# Mutations in a nanobody modelled against a GIY-YIG domain protein

The starting design is a nanobody (VHH) of 113 residues, modelled against the side of a GIY-YIG domain-containing protein from Pseudomonadota. All structures and outcomes here, whether gains, losses or no change, are computational predictions, not measurements.

Target sequence: MGIERIYFVYLLASRPFGTLYVGVTNDLIARSYDHRTGAIPGFTKKYGVHRLVWFEQHSSIETAMLREKRIKRWRREWKFNLIENTNRHWEDYYPRLLEAGWFAVRDSVGR

Starting nanobody: EVQLVESGGGVVQPGGSLRLSCVASRITISNYIMAWYRQTPGNQRDWLATILSLGTTKYADSVKGRFTVSRDNAKNTVYLQMNSLRPEDTALYYCRDVPNDYWGQGTLVTVSS

In silico complex, binder last:
């Protein structure tokens, strides 16, 4: 049990150049799972916005929330550039994160 | 395109130690999740350890307590310190830029008496 606090700002997409969603979480895999299974009511469930295409780690909730608010206001093309700078082909990161054992202790039932 | 180069492999006696390095080029690793895997002939790659951009780590049960992953963002490098090595640790060791699915070429570790 660490005392380290970890937060993520993340972008979901319905498809390449599709509908985008910006969020903040302290558990990227659990939050991504919830979006993908439709457990979170609202925008992402309504419009099928589930592909994890970008994320960024933060050590403070304050910096994460500020970053999220700023990205939300960006033009679509700026969000596209942000994604493509590290993820040129809009790959879905979720399956690869599972392969990296980060969440191996948390199975699909435990999220 | 990202290029990952592992080094530090070699031959070592049981109970010995090695430190592997993985140097990334054309990206700054401070924004990536990096992981170490190993592979023996005829088998799939086994996940060993993961390190996040801010230094948080996670380990497979088979190596917990013996292996330590670390990073030096100034050198764009990830390390795997392997202690108390056993013959069953003999394998080709790879680092991976996990989100982008880039792999290094591997560095061979042989643990034999």

Numbering is sequential along each chain, not an antibody scheme. The nanobody's CDR3 lies against the target helix bearing Y93, R96 and E99, and framework residues Y37 and W47 meet the target backbone at E99 and A100. CDR2 covers target Q57 and W102, while CDR1 reaches target F55. Mutations are always in the nanobody. Each design is compared with the parent, the best design up to that point, and is carried forward only where stated.

Design 1. The mutations are L to Y at position 52, S to R at position 53 and P to W at position 99. In the parent, L52 rests on target Q57 and W102, S53 hydrogen-bonds to Q57, and P99 contacts target Y93 and R96. This design is far less likely to bind, by the model, and has no reliable placement. Three larger side chains may crowd the interface, but their effects cannot be separated.

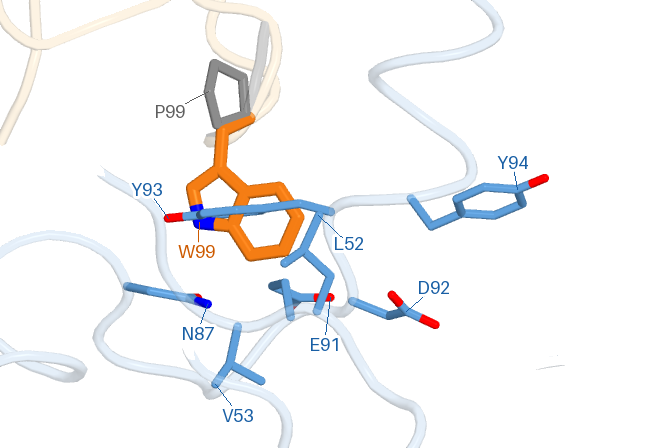
P to W at position 99, overlaid on the parent's pose near target E91, D92 and Y93, with the old side chain gray, the new one orange and target residues blue. Dashes in these pictures mark polar contacts in a single prediction; the text follows the consensus of the predictions, so the two can differ.

Design 2. P to N at position 99 replaces a CDR3 proline that lies against target Y93 and makes a backbone hydrogen bond to target R96. Predicted binding is essentially unchanged. Asparagine keeps both contacts, and neighbouring V98 adds a backbone bond to target R96. The proline ring appears dispensable.

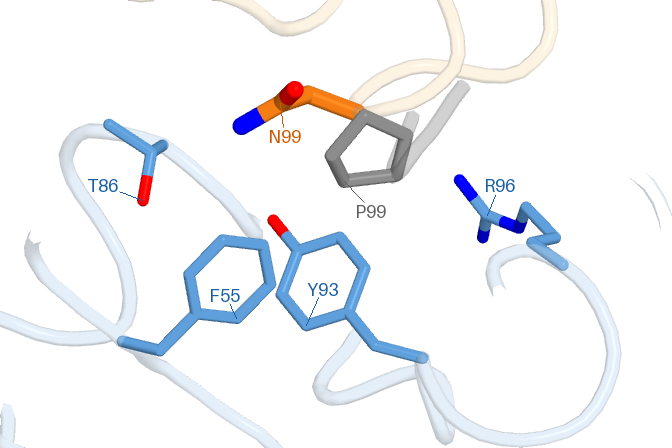
P to N at position 99, with target F55, T86, Y93 and R96.

Design 3. This design combines I to N at position 33, T to S at position 56 and K to N at position 58. I33 sits on target F55, T56 on I6 and W102, and K58 on W102. The result is greatly inferior by the score, with no dependable pose. Putting a polar residue against target F55 is a plausible cause, though the other two mutations may contribute.

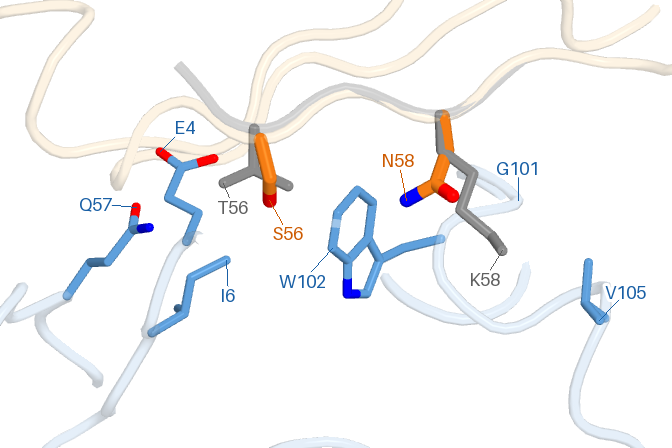
K to N at position 58 and T to S at position 56, overlaid on the parent's pose near target I6, W102 and V105.

Design 4. R to E at position 96 reverses the charge of a CDR3 residue that forms a salt bridge with target E99 but also lies near the target's own R96. The mutation is predicted to weaken binding severely, and the model cannot place the nanobody with confidence. Losing the bridge and facing E99 with another acid probably outweighs any attraction to the target arginine.

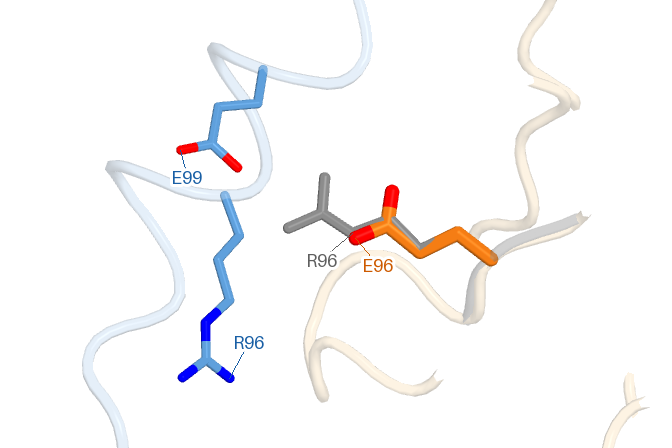
R to E at position 96, overlaid on the parent's pose beside target R96 and E99.

Design 5. K to G at position 58 removes a CDR2 side chain that lies against target W102. This design is more likely to bind, by the model, and becomes the parent. Glycine only grazes target A104 and V105, but nanobody W47 now reaches A104, and T50 and L52 reach V105. L52 leaves target W102, and T56 leaves target I6. Removing the long, charged lysine seems to let the surrounding surface settle against this helix.

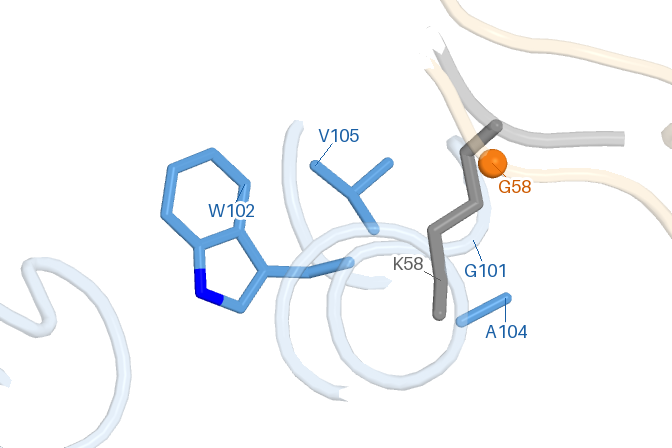
K to G at position 58, with target G101, W102, A104 and V105.

Design 6. The mutations are G to L at position 58, Y to F at position 59 and V to D at position 98. G58 and Y59 brush target A104, while V98 nestles among target R96, L97 and A100. A large loss of binding is predicted, and no credible pose emerges. Leucine may refill the space the lysine vacated, and aspartate brings charge to a largely nonpolar contact. Either could be responsible.

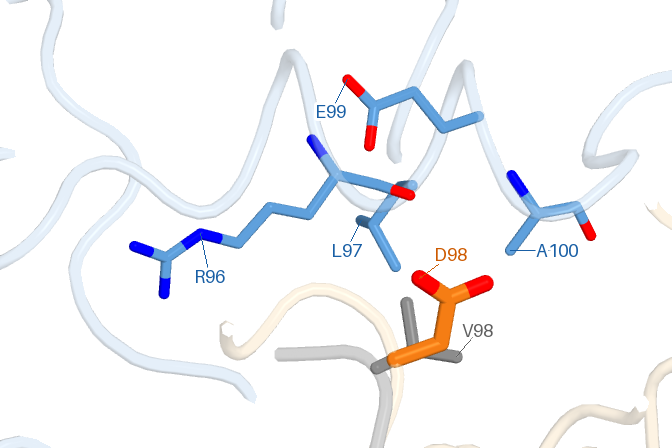
V to D at position 98, overlaid on the parent's pose near target R96, L97, E99 and A100.

Design 7. Y to I at position 32 accompanies T to D at position 56 and P to N at position 99. Y32 skims target T86; T56 hydrogen-bonds to target E4 and touches V109; P99 contacts target F55, Y93 and R96. The combination is superior by the score and becomes the parent. I32 makes no stable contact, D56 lies against target I6 and V109 and hydrogen-bonds to Q57, and N99 makes backbone bonds to target Y93 and R96. V98 gains a backbone bond too, although Y37 and N100 each lose a hydrogen bond. The new bonds may explain the gain, but no single mutation can be credited.

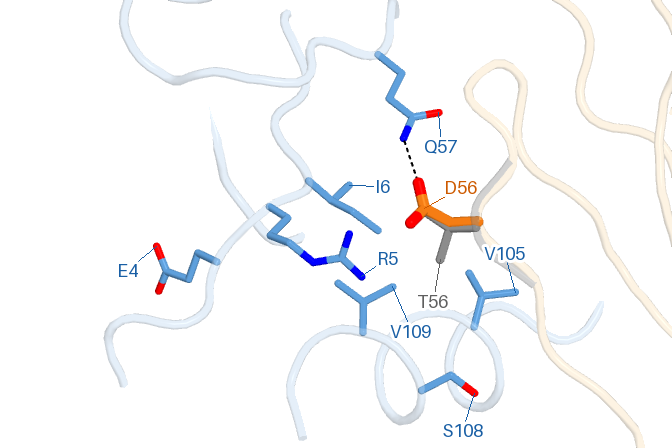
T to D at position 56, with target E4, I6, Q57 and V109.

Design 8. The mutations are L to P at position 54, D to E at position 56 and N to P at position 99. L54 makes a backbone bond to target Q57 and covers Q57, H58 and S59. D56 contacts target I6, Q57 and V109, and N99 bonds to Y93 and R96. By the model, binding becomes much less likely. E56 finds a salt bridge with target R106 and P99 resumes its earlier contacts, but P54 disengages, and L52 and S53 lose contacts with target Q57. Proline's constrained backbone may distort CDR2, though this mutation is not tested alone.

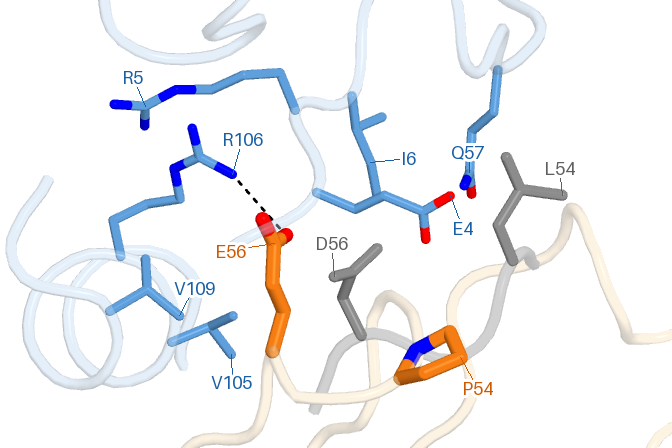
D to E at position 56 and L to P at position 54, with target I6, Q57, R106 and V109.

Design 9. L to Q at position 54 changes only the leucine spanning target Q57, H58 and S59. It is predicted to weaken binding. Glutamine retains the backbone bond and packing at Q57 but loses H58 and S59, suggesting that the branched, nonpolar side chain covers this patch better.

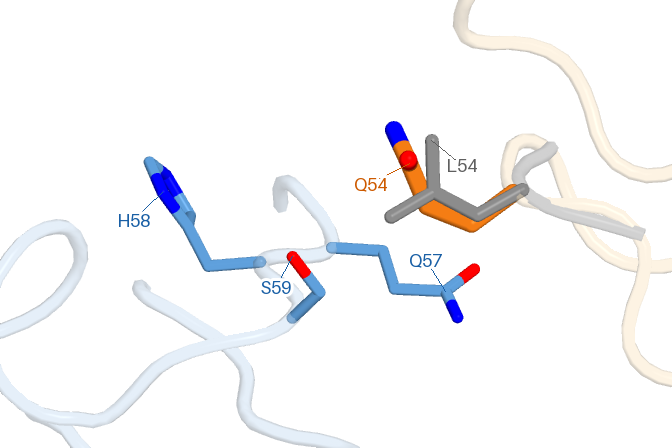
L to Q at position 54, with target Q57, H58 and S59.

Design 10. I to Y at position 32 restores the starting residue, alongside Y to V at position 59. I32 has no lasting contact, and Y59 only brushes target A104. This design is superior by the score and becomes the parent. Y32 and N100 now rest on target T86, L52 reaches target I6, and N99 reaches target F55, while D56 loses its bond to Q57. V59 remains marginal. Broader packing may explain the gain, but the share of each mutation is unknown.

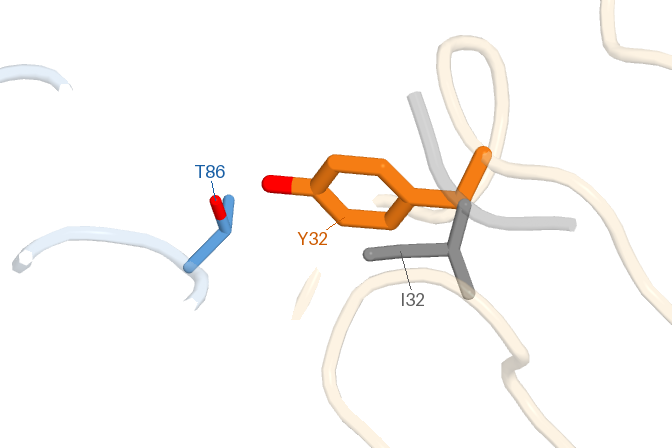
I to Y at position 32, with target T86.

Design 11. T to W at position 57 enlarges a CDR2 residue whose backbone hydrogen-bonds to target S108. The design is about equal to the parent by the score. Tryptophan keeps that bond and adds no contact, so the side chain probably matters little here.

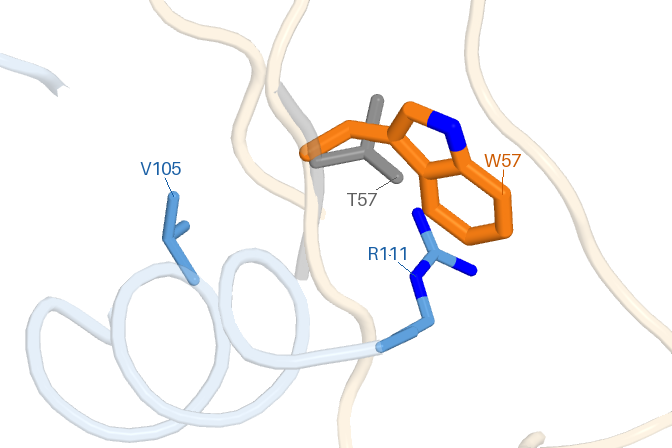
T to W at position 57, with target V105 and R111.

Design 12. The mutations are Y to D at position 32, L to R at position 52 and R to N at position 96. Y32 touches target T86, L52 sits among target I6, Q57 and V105, and nanobody R96 pairs with target E99. Binding is predicted to weaken greatly, with no trustworthy pose. Charge in the mostly nonpolar site at position 52 and loss of the salt bridge are both plausible causes.

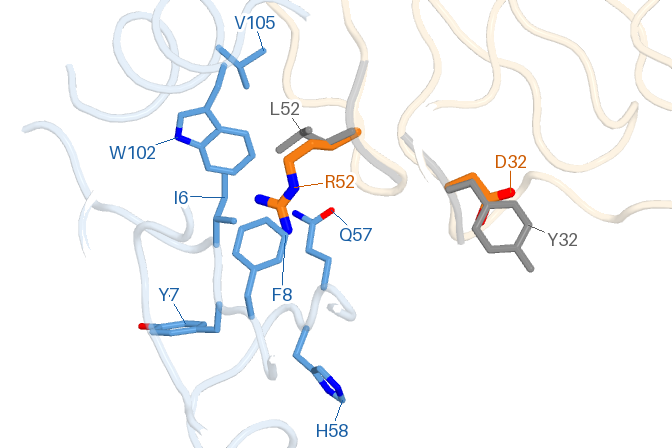
L to R at position 52 and Y to D at position 32, overlaid on the parent's pose near target I6, F8, Q57 and V105.

Design 13. V to Q at position 98 is paired with N to F at position 99. V98 contacts target R96 and A100, N99 touches target F55, and both make backbone bonds to the target helix. The pair is far inferior by the score and leaves the placement uncertain. Larger side chains may keep CDR3 too far from the helix to form those bonds.

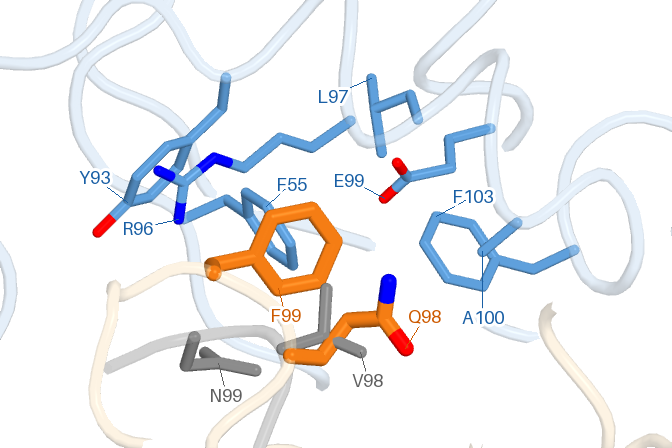
N to F at position 99 and V to Q at position 98, with target F55, Y93, R96 and A100.

Design 14. The mutations are V to E at position 98 and D to Q at position 101. V98 lies against target R96 and A100; D101 also touches target R96 but sits near the like-charged E91. The model makes this design much less likely to bind and finds no firm pose. Any relief of repulsion from E91 may be outweighed by placing glutamate at the valine's packing site.

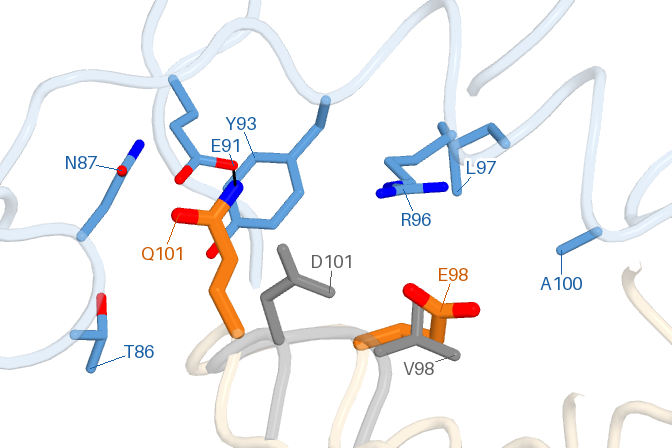
V to E at position 98 and D to Q at position 101, with target E91, R96, L97 and A100.

Design 15. This design carries D to W at position 56, V to R at position 98 and D to G at position 101. D56 rests on target I6 and V109, while V98 and D101 both contact target R96. A steep drop in binding is predicted, without a reliable pose. Arginine may be repelled by target R96, but crowding by tryptophan or loss of the D101 contact could also contribute.

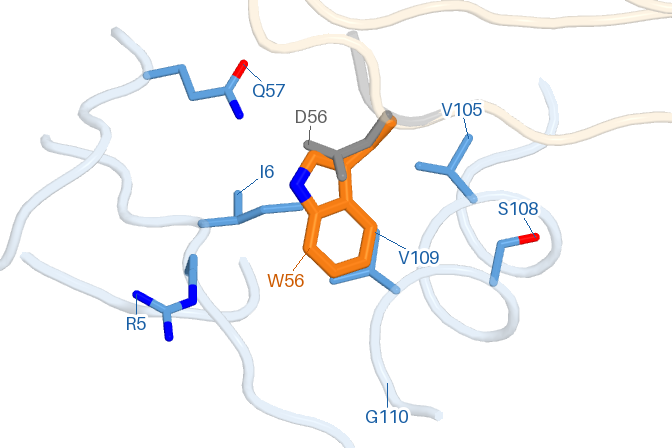
D to W at position 56, overlaid on the parent's pose near target I6, Q57, V105 and V109.

Design 16. T to D at position 50 alters a CDR2 residue that hydrogen-bonds to the backbone of target A100 and touches V105. It is much inferior by the score, and no convincing complex forms in the model. Unlike threonine, charged aspartate cannot donate a side-chain hydrogen bond to a backbone carbonyl, and it is probably costly to bury here.

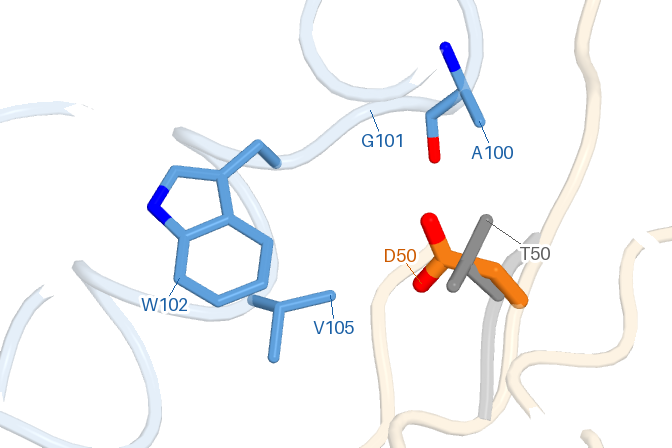
T to D at position 50, overlaid on the parent's pose near target A100, G101, W102 and V105.

Design 17. I to V at position 33 shortens the CDR1 side chain resting on target F55. Predicted binding stays about level. Valine still reaches F55, while D56 trades its contact with target I6 for a bond to Q57. Either branched hydrophobic residue appears adequate.

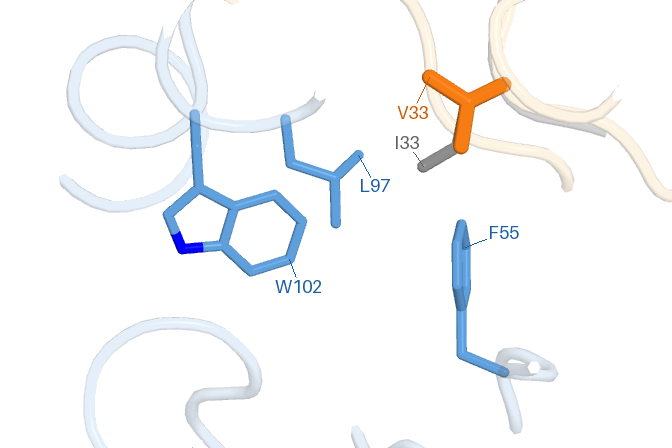
I to V at position 33, with target F55, L97 and W102.

Design 18. N to L at position 99 replaces the asparagine that touches target F55 and makes backbone bonds to Y93 and R96. The mutation is predicted to weaken binding sharply. Leucine lies against target F55, Y93 and L97 but keeps only the bond to R96. Elsewhere, Y32 leaves target T86, L52 leaves I6, and Y37 shifts its bond to the backbone of target E99. Proline is tolerated without the Y93 bond, so the likelier cause is that bulkier leucine displaces the nanobody.

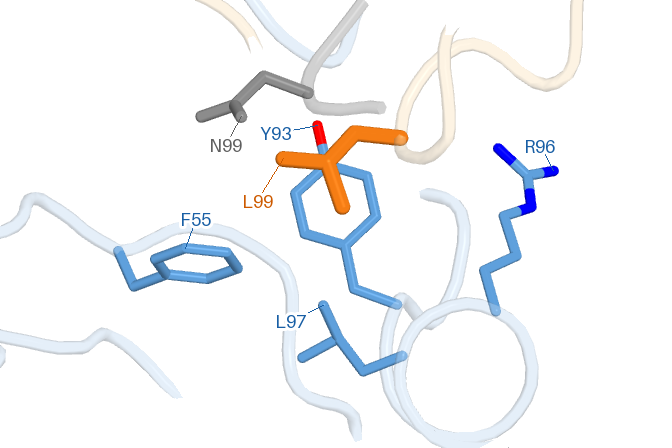
N to L at position 99, with target F55, Y93, R96 and L97.

Design 19. The mutations are S to Y at position 53 and R to Y at position 96. S53 bonds to target Q57 through both backbone and side chain, and nanobody R96 forms the salt bridge with target E99. This design is far less likely to bind, by the model. Y53 rests on target E56 and Q57 without those bonds, and Y96 only grazes target R96. The lost polar interactions probably account for the decline, in unknown proportions.

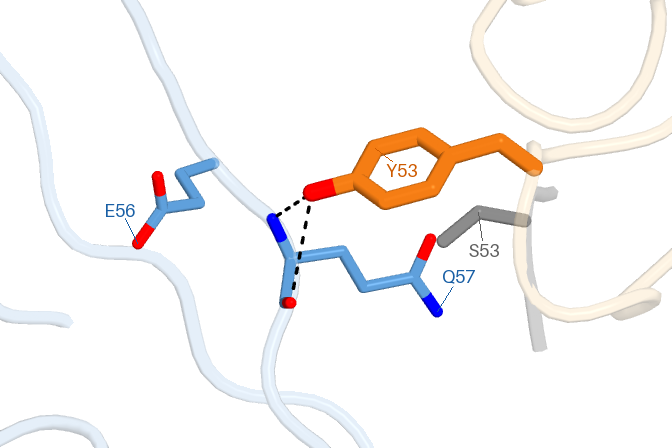
S to Y at position 53, with target E56 and Q57.

The best design overall is design 10, which is far superior to the start by the score and has a confidently predicted interface. It retains T to D at position 56, K to G at position 58, Y to V at position 59 and P to N at position 99.

Final nanobody: EVQLVESGGGVVQPGGSLRLSCVASRITISNYIMAWYRQTPGNQRDWLATILSLGDTGVADSVKGRFTVSRDNAKNTVYLQMNSLRPEDTALYYCRDVNNDYWGQGTLVTVSS

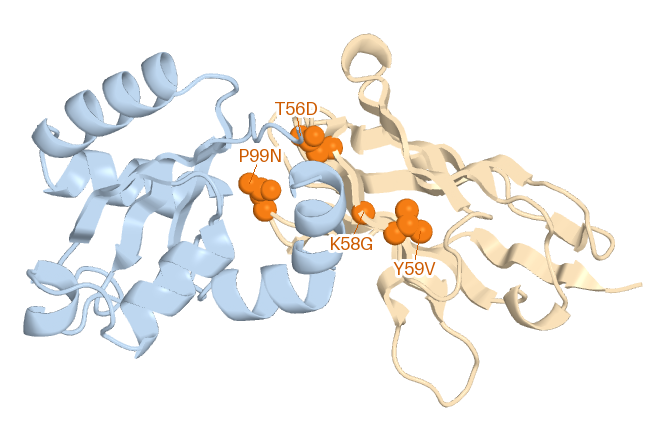
The final complex, with the target pale blue, the nanobody pale orange and side chains that differ from the start as orange spheres.

Against the target helix from Y93 to A100, the predictions favor arginine at nanobody position 96 to pair with target E99, followed by compact residues at 98 and 99 that allow backbone hydrogen bonds. Valine suits 98, although its replacements are tested only in combinations, and asparagine or proline suits 99. Framework Y37 and W47 support this contact, together with threonine at 50 as a neutral hydrogen-bond donor.

Around target I6, Q57 and V105, the predictions favor leucine at nanobody positions 52 and 54 and serine at 53, with glycine at 58 leaving room for close approach. Aspartate is accommodated at 56, isoleucine or valine at 33 covers target F55, and position 57 accepts even tryptophan. The clearest changes to avoid are an acid at 50 or 96, glutamine at 54 and a bulky hydrophobic residue at 99. Combined mutations also caution against proline at 54 and larger or charged residues at 52, 53 and 98.